# Nanobody mutants against a bacterial YcfA-like protein

The target, a YcfA-like protein: MSPRLPRITGIDAVAALRRGGFTVEYIKGSHYHMAHRSIPARQVIIPVHAGKTLKPKTLKSILEKAGLTIEEFLDLL

The starting nanobody: EVQLVESGGGLVQAGGSLRLSCAASGFTFSKHWMGWYRQAPGKQRVVVASISRGGSDGYPDSVKGRFTISRDNAKNTVYLQMNSLKPEDTAVYYCAKFGPDNGLIDHWGQGTQVTVSS

The predicted pose of the binder on its target:
């Protein structure tokens, strides 16, 4: 059974990734640059625009680069 | 008491393969990310493979395509398959347990030596 990608904002994704062991390294414009605390190669860039949900393809790419399954990400929301 | 016991290290010629195992106990294995790290003499311990609770694996470029991490939650065991080994892979390899938030390593095994001769 495959879980569905959630419809969430960029700032919601940032908060979820913080709970999953990522930290914000820096912010450039509307883009949050995050890396995993123990796995340097796991880095993601999250666009944060007030009131806008992430496009499904963007969220899927973020999860792939973060190394999270959809189920794991849902547990962090 | 958390225990991580590595096995499978040894001496192998360049181009060869080894499979490392890590038997885990003392925690709920299926809830934690696991990793393999290595440390060569005089160098910092660095990640060579990581695997999430759900099986999502990751590798640095230096070993991508040659190393494969896997887990068997029924056996509380994590594995590292190492193919096409190079002398540069010579190191002590450590099994690592991520903490509850999966952000930091909170337990290490005692390590297993891998030596790759040219």
């Amino acid at each position: 059974m495959s879980p569905r990608l959630p419809r969430i904002t960029g700032i919601d994704a940032v908060a979820a990734l913080r709970r999953g062991g990522f930290t914000v390294e820096y912010i450039k414009g509307s883009h949050y640059h995050m890396a995993h605390r123990s796995i340097p190669a796991r880095q993601v860039i999250i666009p944060v625009h007030a009131g806008k949900t992430l496009k499904p393809k963007t969220l899927k790419s973020i999860l792939e680069k973060a190394g999270l399954t959809i189920e794991e990400f849902l547990d962090l929301l | 008491e958390v225990q991580l016991v590595e096995s499978g290290g040894g001496l192998v010629q360049a181009g060869g393969s080894l499979r490392l195992s890590c038997a885990a106990s003392g925690f709920t294995f299926s809830k934690h990310w696991m990793g393999w790290y290595r440390q060569a003499p005089g160098k910092q311990r660095v990640v060579v493979a990581s695997i999430s609770r759900g099986g999502s694996d990751g590798y640095p470029d230096s070993v991508k395509g040659r190393f494969t991490i896997s887990r068997d939650n029924a056996k509380n065991t994590v594995y590292l398959q190492m193919n096409s080994l190079k002398p540069e892979d010579t190191a002590v390899y450590y099994c690592a347990k991520f903490g509850p938030d999966n952000g930091l390593i909170d337990h290490w095994g005692q390590g297993t030596q891998v030596t790759v001769s040219s």

The site on the target includes loop residues Arg37 to Arg42, the adjoining strand residue His36, and Arg19 to Gly21. It also takes in the Gly67 to Thr69 loop and a helix bearing Glu71, Glu72, Asp75 and Leu76. Numbering is sequential along each chain and follows no antibody scheme. All structures and binding outcomes here are computed, not measured.

## 1. F98L

Is F98L a favourable change for predicted binding? It is neutral, so the starting design stays. In CDR3, binder Phe98 rests against target His36, Ser38 and Ile39, which leucine only grazes. A new contact between binder Ile105 and target Ser38 may compensate.

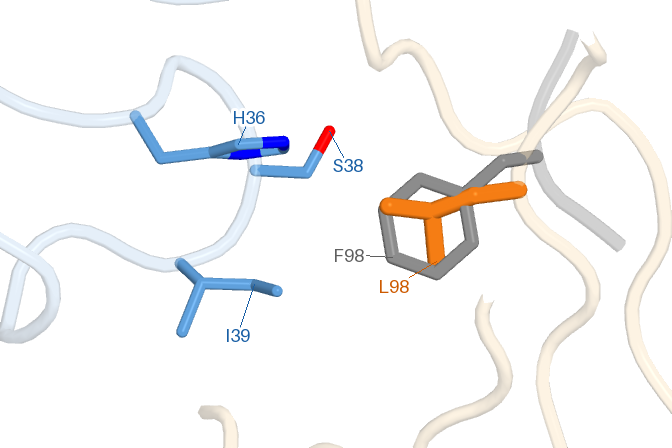
F98L beside target His36, Ser38 and Ile39, with the old side chain gray, the new one orange and target residues blue. Here and below, any dashes link polar atoms that lie close in one sampled model; the description keeps to bonds found in a majority of the models.

## 2. D101W

Does D101W make the nanobody a less effective binder? No, it is predicted to be more effective and becomes the best design so far. This CDR3 position trades a salt bridge with target Arg37 for packing against target Asp75 and Leu76. Burying the broad ring plausibly outweighs the polar contacts lost here and in CDR2.

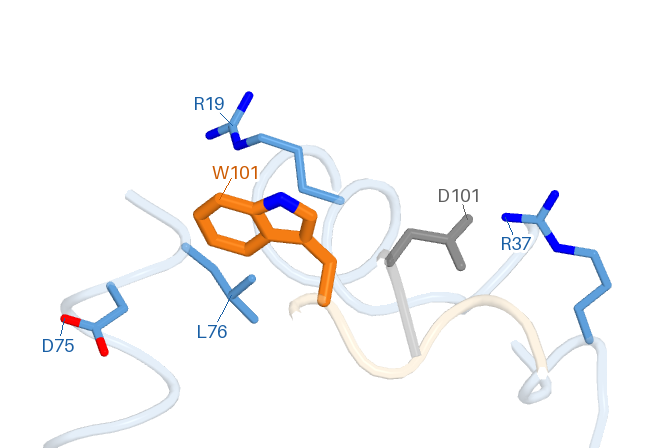
D101W with target Arg19, Arg37, Asp75 and Leu76.

## 3. N102H/I105T

How does N102H/I105T change binding? It sharply erodes predicted binding and is dropped. Binder Asn102 and Ile105, both in CDR3, make only glancing contact beforehand, the first with target Gly20 and Gly21, the second with target Ser38. The mutant cannot be placed reliably, so contacts offer no explanation.

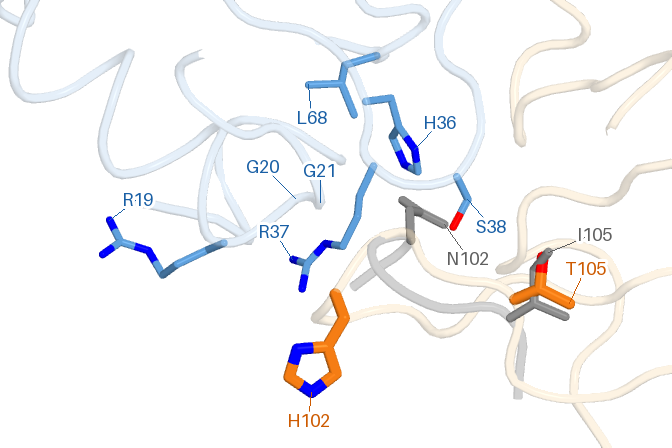
N102H/I105T laid onto the earlier design's pose, near target Gly20, Gly21, His36 and Ser38.

## 4. G103T/I105N

Which way does binding move with G103T/I105N? Steeply downward in the prediction, and the pair is set aside. Beforehand, the backbone of binder Gly103 hydrogen-bonds to target Ser38, which binder Ile105 brushes. No dependable complex emerges for the mutant, and neither mutation can be blamed alone.

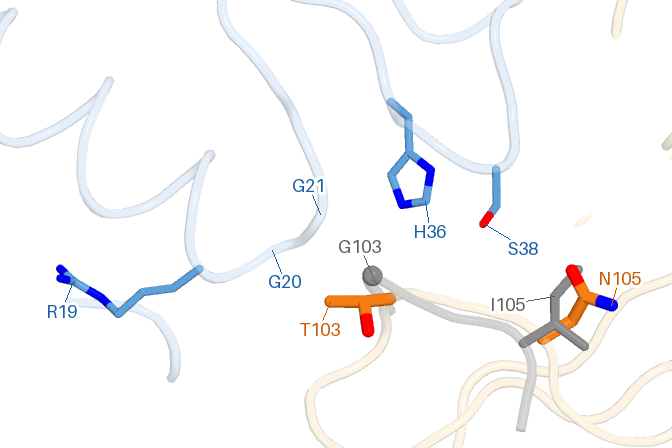
G103T/I105N with target Gly20, Gly21, His36 and Ser38.

## 5. S50F

Is S50F a favourable change? No, it is predicted to be strongly unfavourable, so serine stays. In CDR2, binder Ser50 sits against target Ile39. The mutant has no trustworthy binding pose, perhaps because a rigid aromatic ring needs more room than this spot offers.

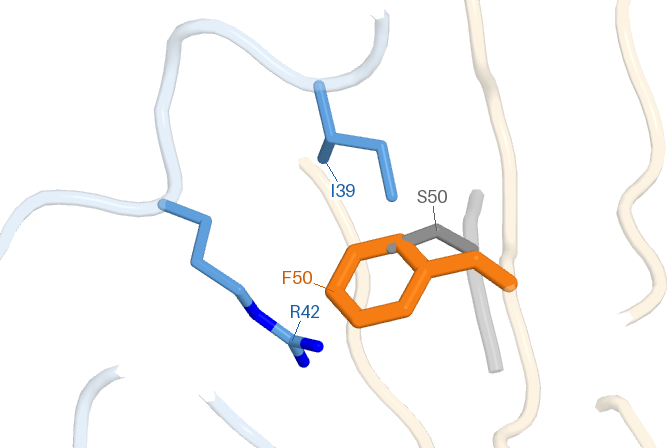
S50F with target Ile39 and Arg42.

## 6. D57E

Does D57E render the binder less effective? No, it is modelled as about equally effective and is not adopted. Either acid at this CDR2 position only skims target Arg42, so extra length with the same charge seems to add little.

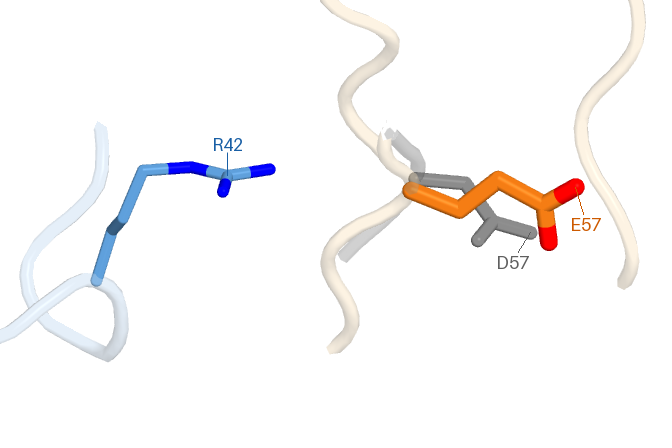
D57E with target Arg42.

## 7. G103T/L104D

What does G103T/L104D do to binding? It boosts predicted binding, and both mutations join D101W in the best design so far. Binder Thr103 keeps the backbone hydrogen bond to target Ser38 and adds packing against target Gly20 and Gly21, whose lack of side chains allows a close approach. Binder Asp104 replaces leucine's faint contacts with a salt bridge to target Arg37.

Either mutation could supply the gain. Since threonine is accepted here, the fourth mutant's setback probably reflects I105N or that particular pairing.

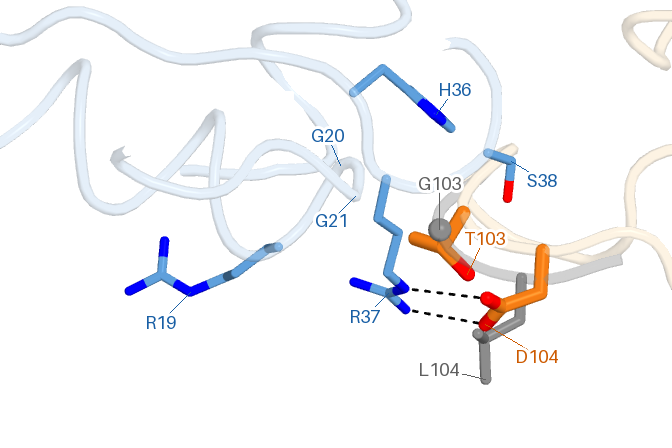
G103T/L104D with target Gly20, Gly21, Arg37 and Ser38.

## 8. G54S/I105M

In which direction does G54S/I105M shift binding? Downward: predicted binding deteriorates, and neither mutation is kept. Before and after, binder position 54 in CDR2 only grazes target Thr69, as position 105 does target Ser38. The cost may be indirect, since framework Tyr37 loses its hydrogen bond to the target's Ser38 backbone, and binder Arg53 its salt bridge with target Glu71.

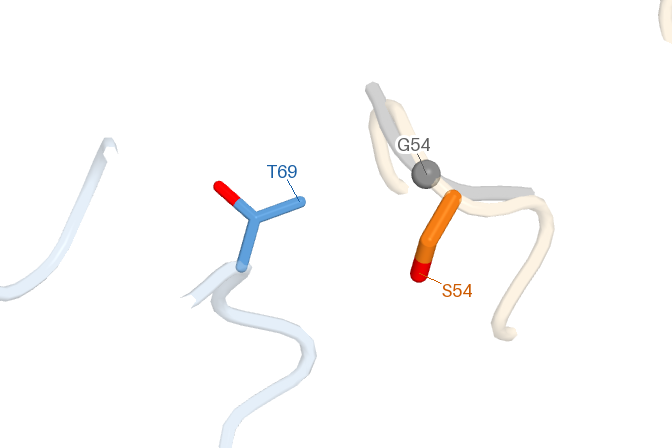
G54S with target Thr69.

## 9. G58A

Does G58A count as a favourable change? Yes, the prediction is favourable, and this mutant becomes the best design so far. In CDR2, binder Gly58 hardly reaches target Arg42, whereas alanine packs against it. The added methyl group probably fills a small gap.

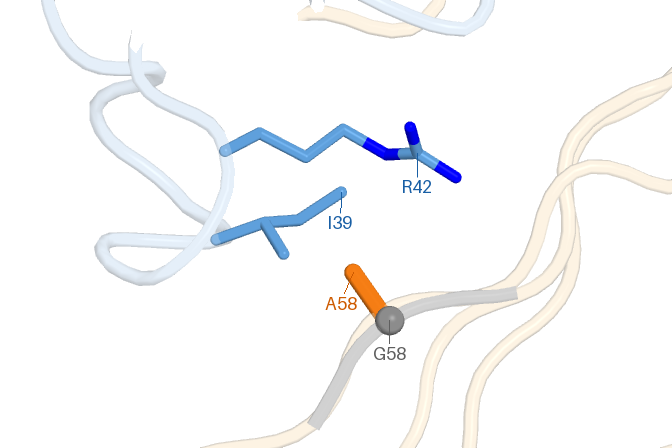
G58A with target Ile39 and Arg42.

## 10. S50M

Is the binder less effective with S50M? Yes, it is predicted to be less effective, so serine remains. Methionine still lies against target Ile39, but binder Trp33 and Ala58 lose their packing with target Arg42, while Trp33 picks up target His36. The longer side chain appears to disturb its neighbours.

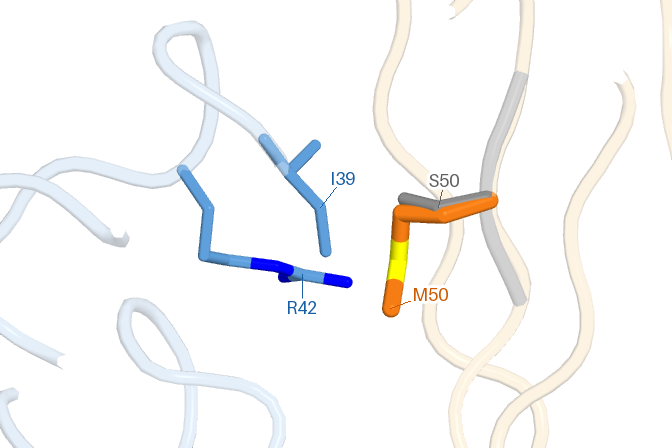
S50M with target Ile39 and Arg42.

## 11. N102I/T103P

How does N102I/T103P affect binding? It severely erodes computed binding and is discarded. Binder Asn102 hydrogen-bonds to target Glu72 and, through its backbone, to target His36; isoleucine does neither. Binder Pro103 packs against target Arg19 and Gly20 and makes a backbone bond to His36, but gives up threonine's bonds to target Arg37 and Ser38. Binder Trp101 also loses its helix contacts, suggesting that the pair reshapes CDR3.

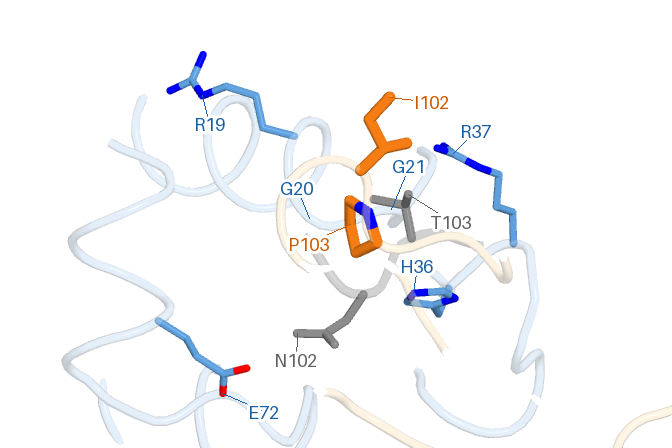
N102I/T103P with target Arg19, Gly20, His36, Arg37 and Glu72.

## 12. S56E/N102S

Which direction does binding take with S56E/N102S? Far downward in the model, so the pair is dropped. In CDR2, binder Glu56 gains packing against target Gly67 but loses serine's side-chain hydrogen bond to target Arg42. Binder Ser102 makes no lasting contact, forfeiting the bonds to target His36 and Glu72. Either loss could matter.

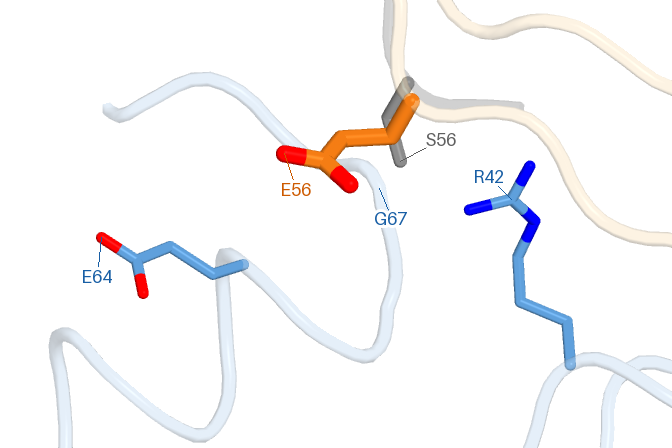
S56E with target Arg42, Glu64 and Gly67.

## 13. T103H

Is T103H favourable for binding? It is predicted to be neither helpful nor harmful, and threonine stays. Histidine preserves contact with target Gly20, Gly21 and Arg37 and reaches target Arg19. That gain may offset the loss of its backbone bond to target Ser38 and of binder Asp104's salt bridge.

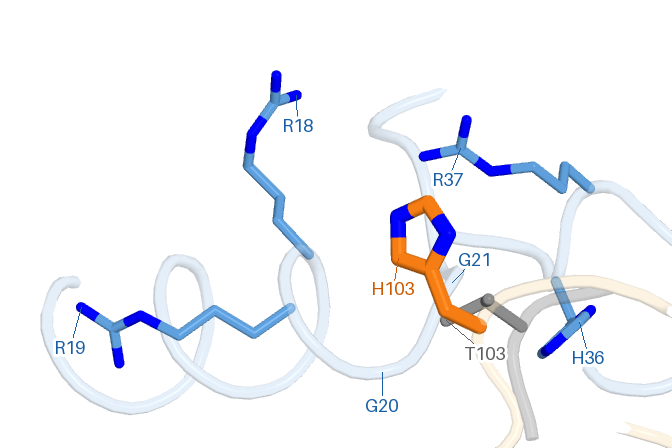
T103H with target Arg19, Gly20, Gly21 and Arg37.

## 14. S52G/D104K

Does S52G/D104K leave the binder less effective? No, expected binding is about equal, and the pair is not adopted. Binder position 52 in CDR2 loses its hydrogen bond to the target's Gly67 backbone, and the charge reversal at 104 removes the salt bridge with target Arg37. New packing of binder Ser56 against target Gly67, and binder Phe98 against target His36, may make up the difference.

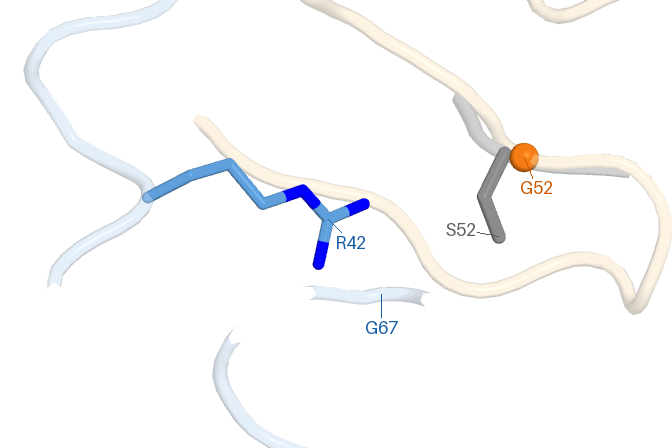
S52G with target Arg42 and Gly67.

## 15. W101R/T103E

How does W101R/T103E alter binding? It leaves predicted binding much as it is, and the best design so far stands. Binder Arg101 retains tryptophan's packing with target Leu76, though not with Asp75. Binder Glu103 still meets target Gly20 and Arg37 but loses the bond to Ser38. Arginine's long hydrocarbon stem may partly stand in for the ring.

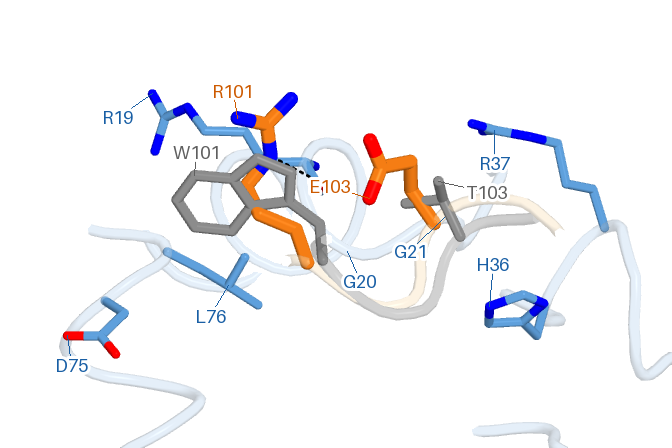
W101R/T103E with target Gly20, Arg37, Asp75 and Leu76.

## 16. F98I

Is F98I a favourable mutation? No, it is computed to be highly unfavourable, so phenylalanine stays. Isoleucine keeps the packing against target Ile39 but not Ser38, and binder Arg53 loses its salt bridge with target Glu71. Leucine is tolerated in the starting design, so branching next to the backbone may be the trouble, although the surrounding loop also differs.

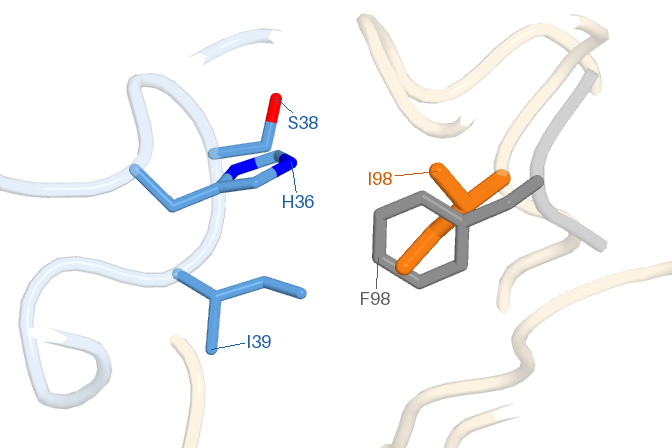
F98I with target His36, Ser38 and Ile39.

## 17. N102P

Which way does N102P send binding? Downward: modelled binding weakens, and asparagine is retained. Proline preserves the backbone bond to target His36 but has no amide to donate a hydrogen bond to target Glu72. Its rigid ring may also strain the loop, as binder Thr103 loses its bond to target Ser38.

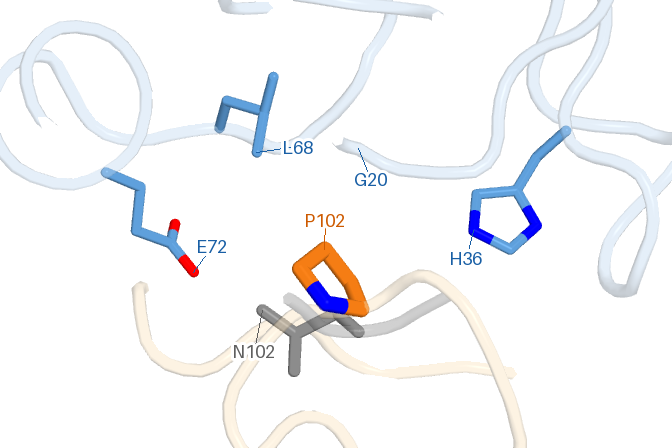
N102P with target Gly20, His36, Leu68 and Glu72.

## 18. S50N/S56R

Does S50N/S56R make the binder less effective? Yes, according to the prediction, and neither mutation is kept. Binder Asn50 adds a hydrogen bond to target Arg42. Binder Arg56 gives up serine's side-chain bond to that residue but gains a salt bridge with target Glu64 and packing against Gly67. These apparent gains do not explain the decline.

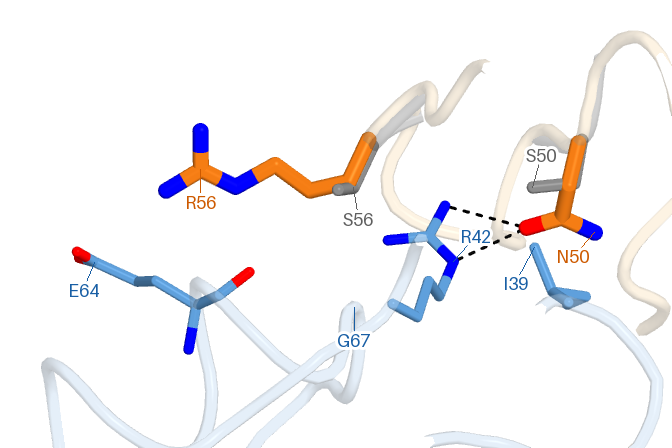
S50N/S56R with target Ile39, Arg42, Glu64 and Gly67.

## What the target wants from a binder

The best design overall is the ninth mutant, carrying G58A/D101W/G103T/L104D. It is predicted to bind far better than the start, with a confidently modelled interface.

Its sequence: EVQLVESGGGLVQAGGSLRLSCAASGFTFSKHWMGWYRQAPGKQRVVVASISRGGSDAYPDSVKGRFTISRDNAKNTVYLQMNSLKPEDTAVYYCAKFGPWNTDIDHWGQGTQVTVSS

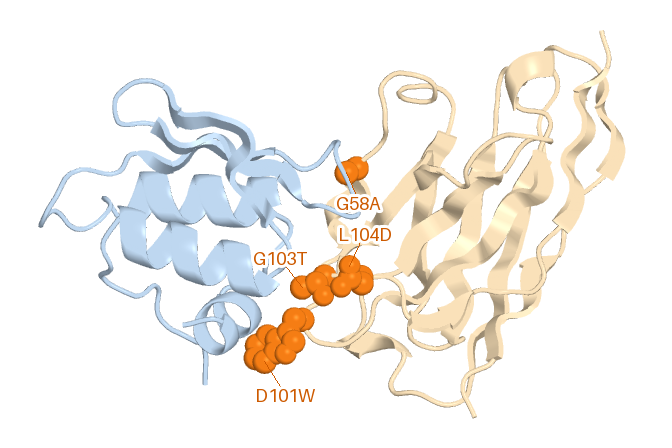
The final complex, with the target pale blue, the binder pale orange and side chains that differ from the start as orange spheres.

The predictions favour aromatic residues at the centre, with polar contacts around them. Binder Trp33 and Phe98 both pack against target Ile39, binder Trp33 and Asn102 hydrogen-bond to target Glu72, binder Tyr37 bonds to the target's Ser38 backbone, and binder Arg53 pairs with target Glu71. Positions 33, 37 and 53 are never varied, so their roles rest on the modelled contacts alone.

Near target Ile39 and Arg42, the predictions favour small binder side chains: serine at 50 and 56, and alanine at 58. In CDR3 they favour a large residue at 101 that reaches target Leu76, and one at 103 that covers target Gly20. Binder Asp104 suits target Arg37, though its salt bridge appears dispensable.

The models argue against bulk at binder position 50, isoleucine at 98 and replacing Asn102. Every mutant altering binder Ser56 or Ile105 also fares worse, but always alongside another mutation, so those two cautions are less certain.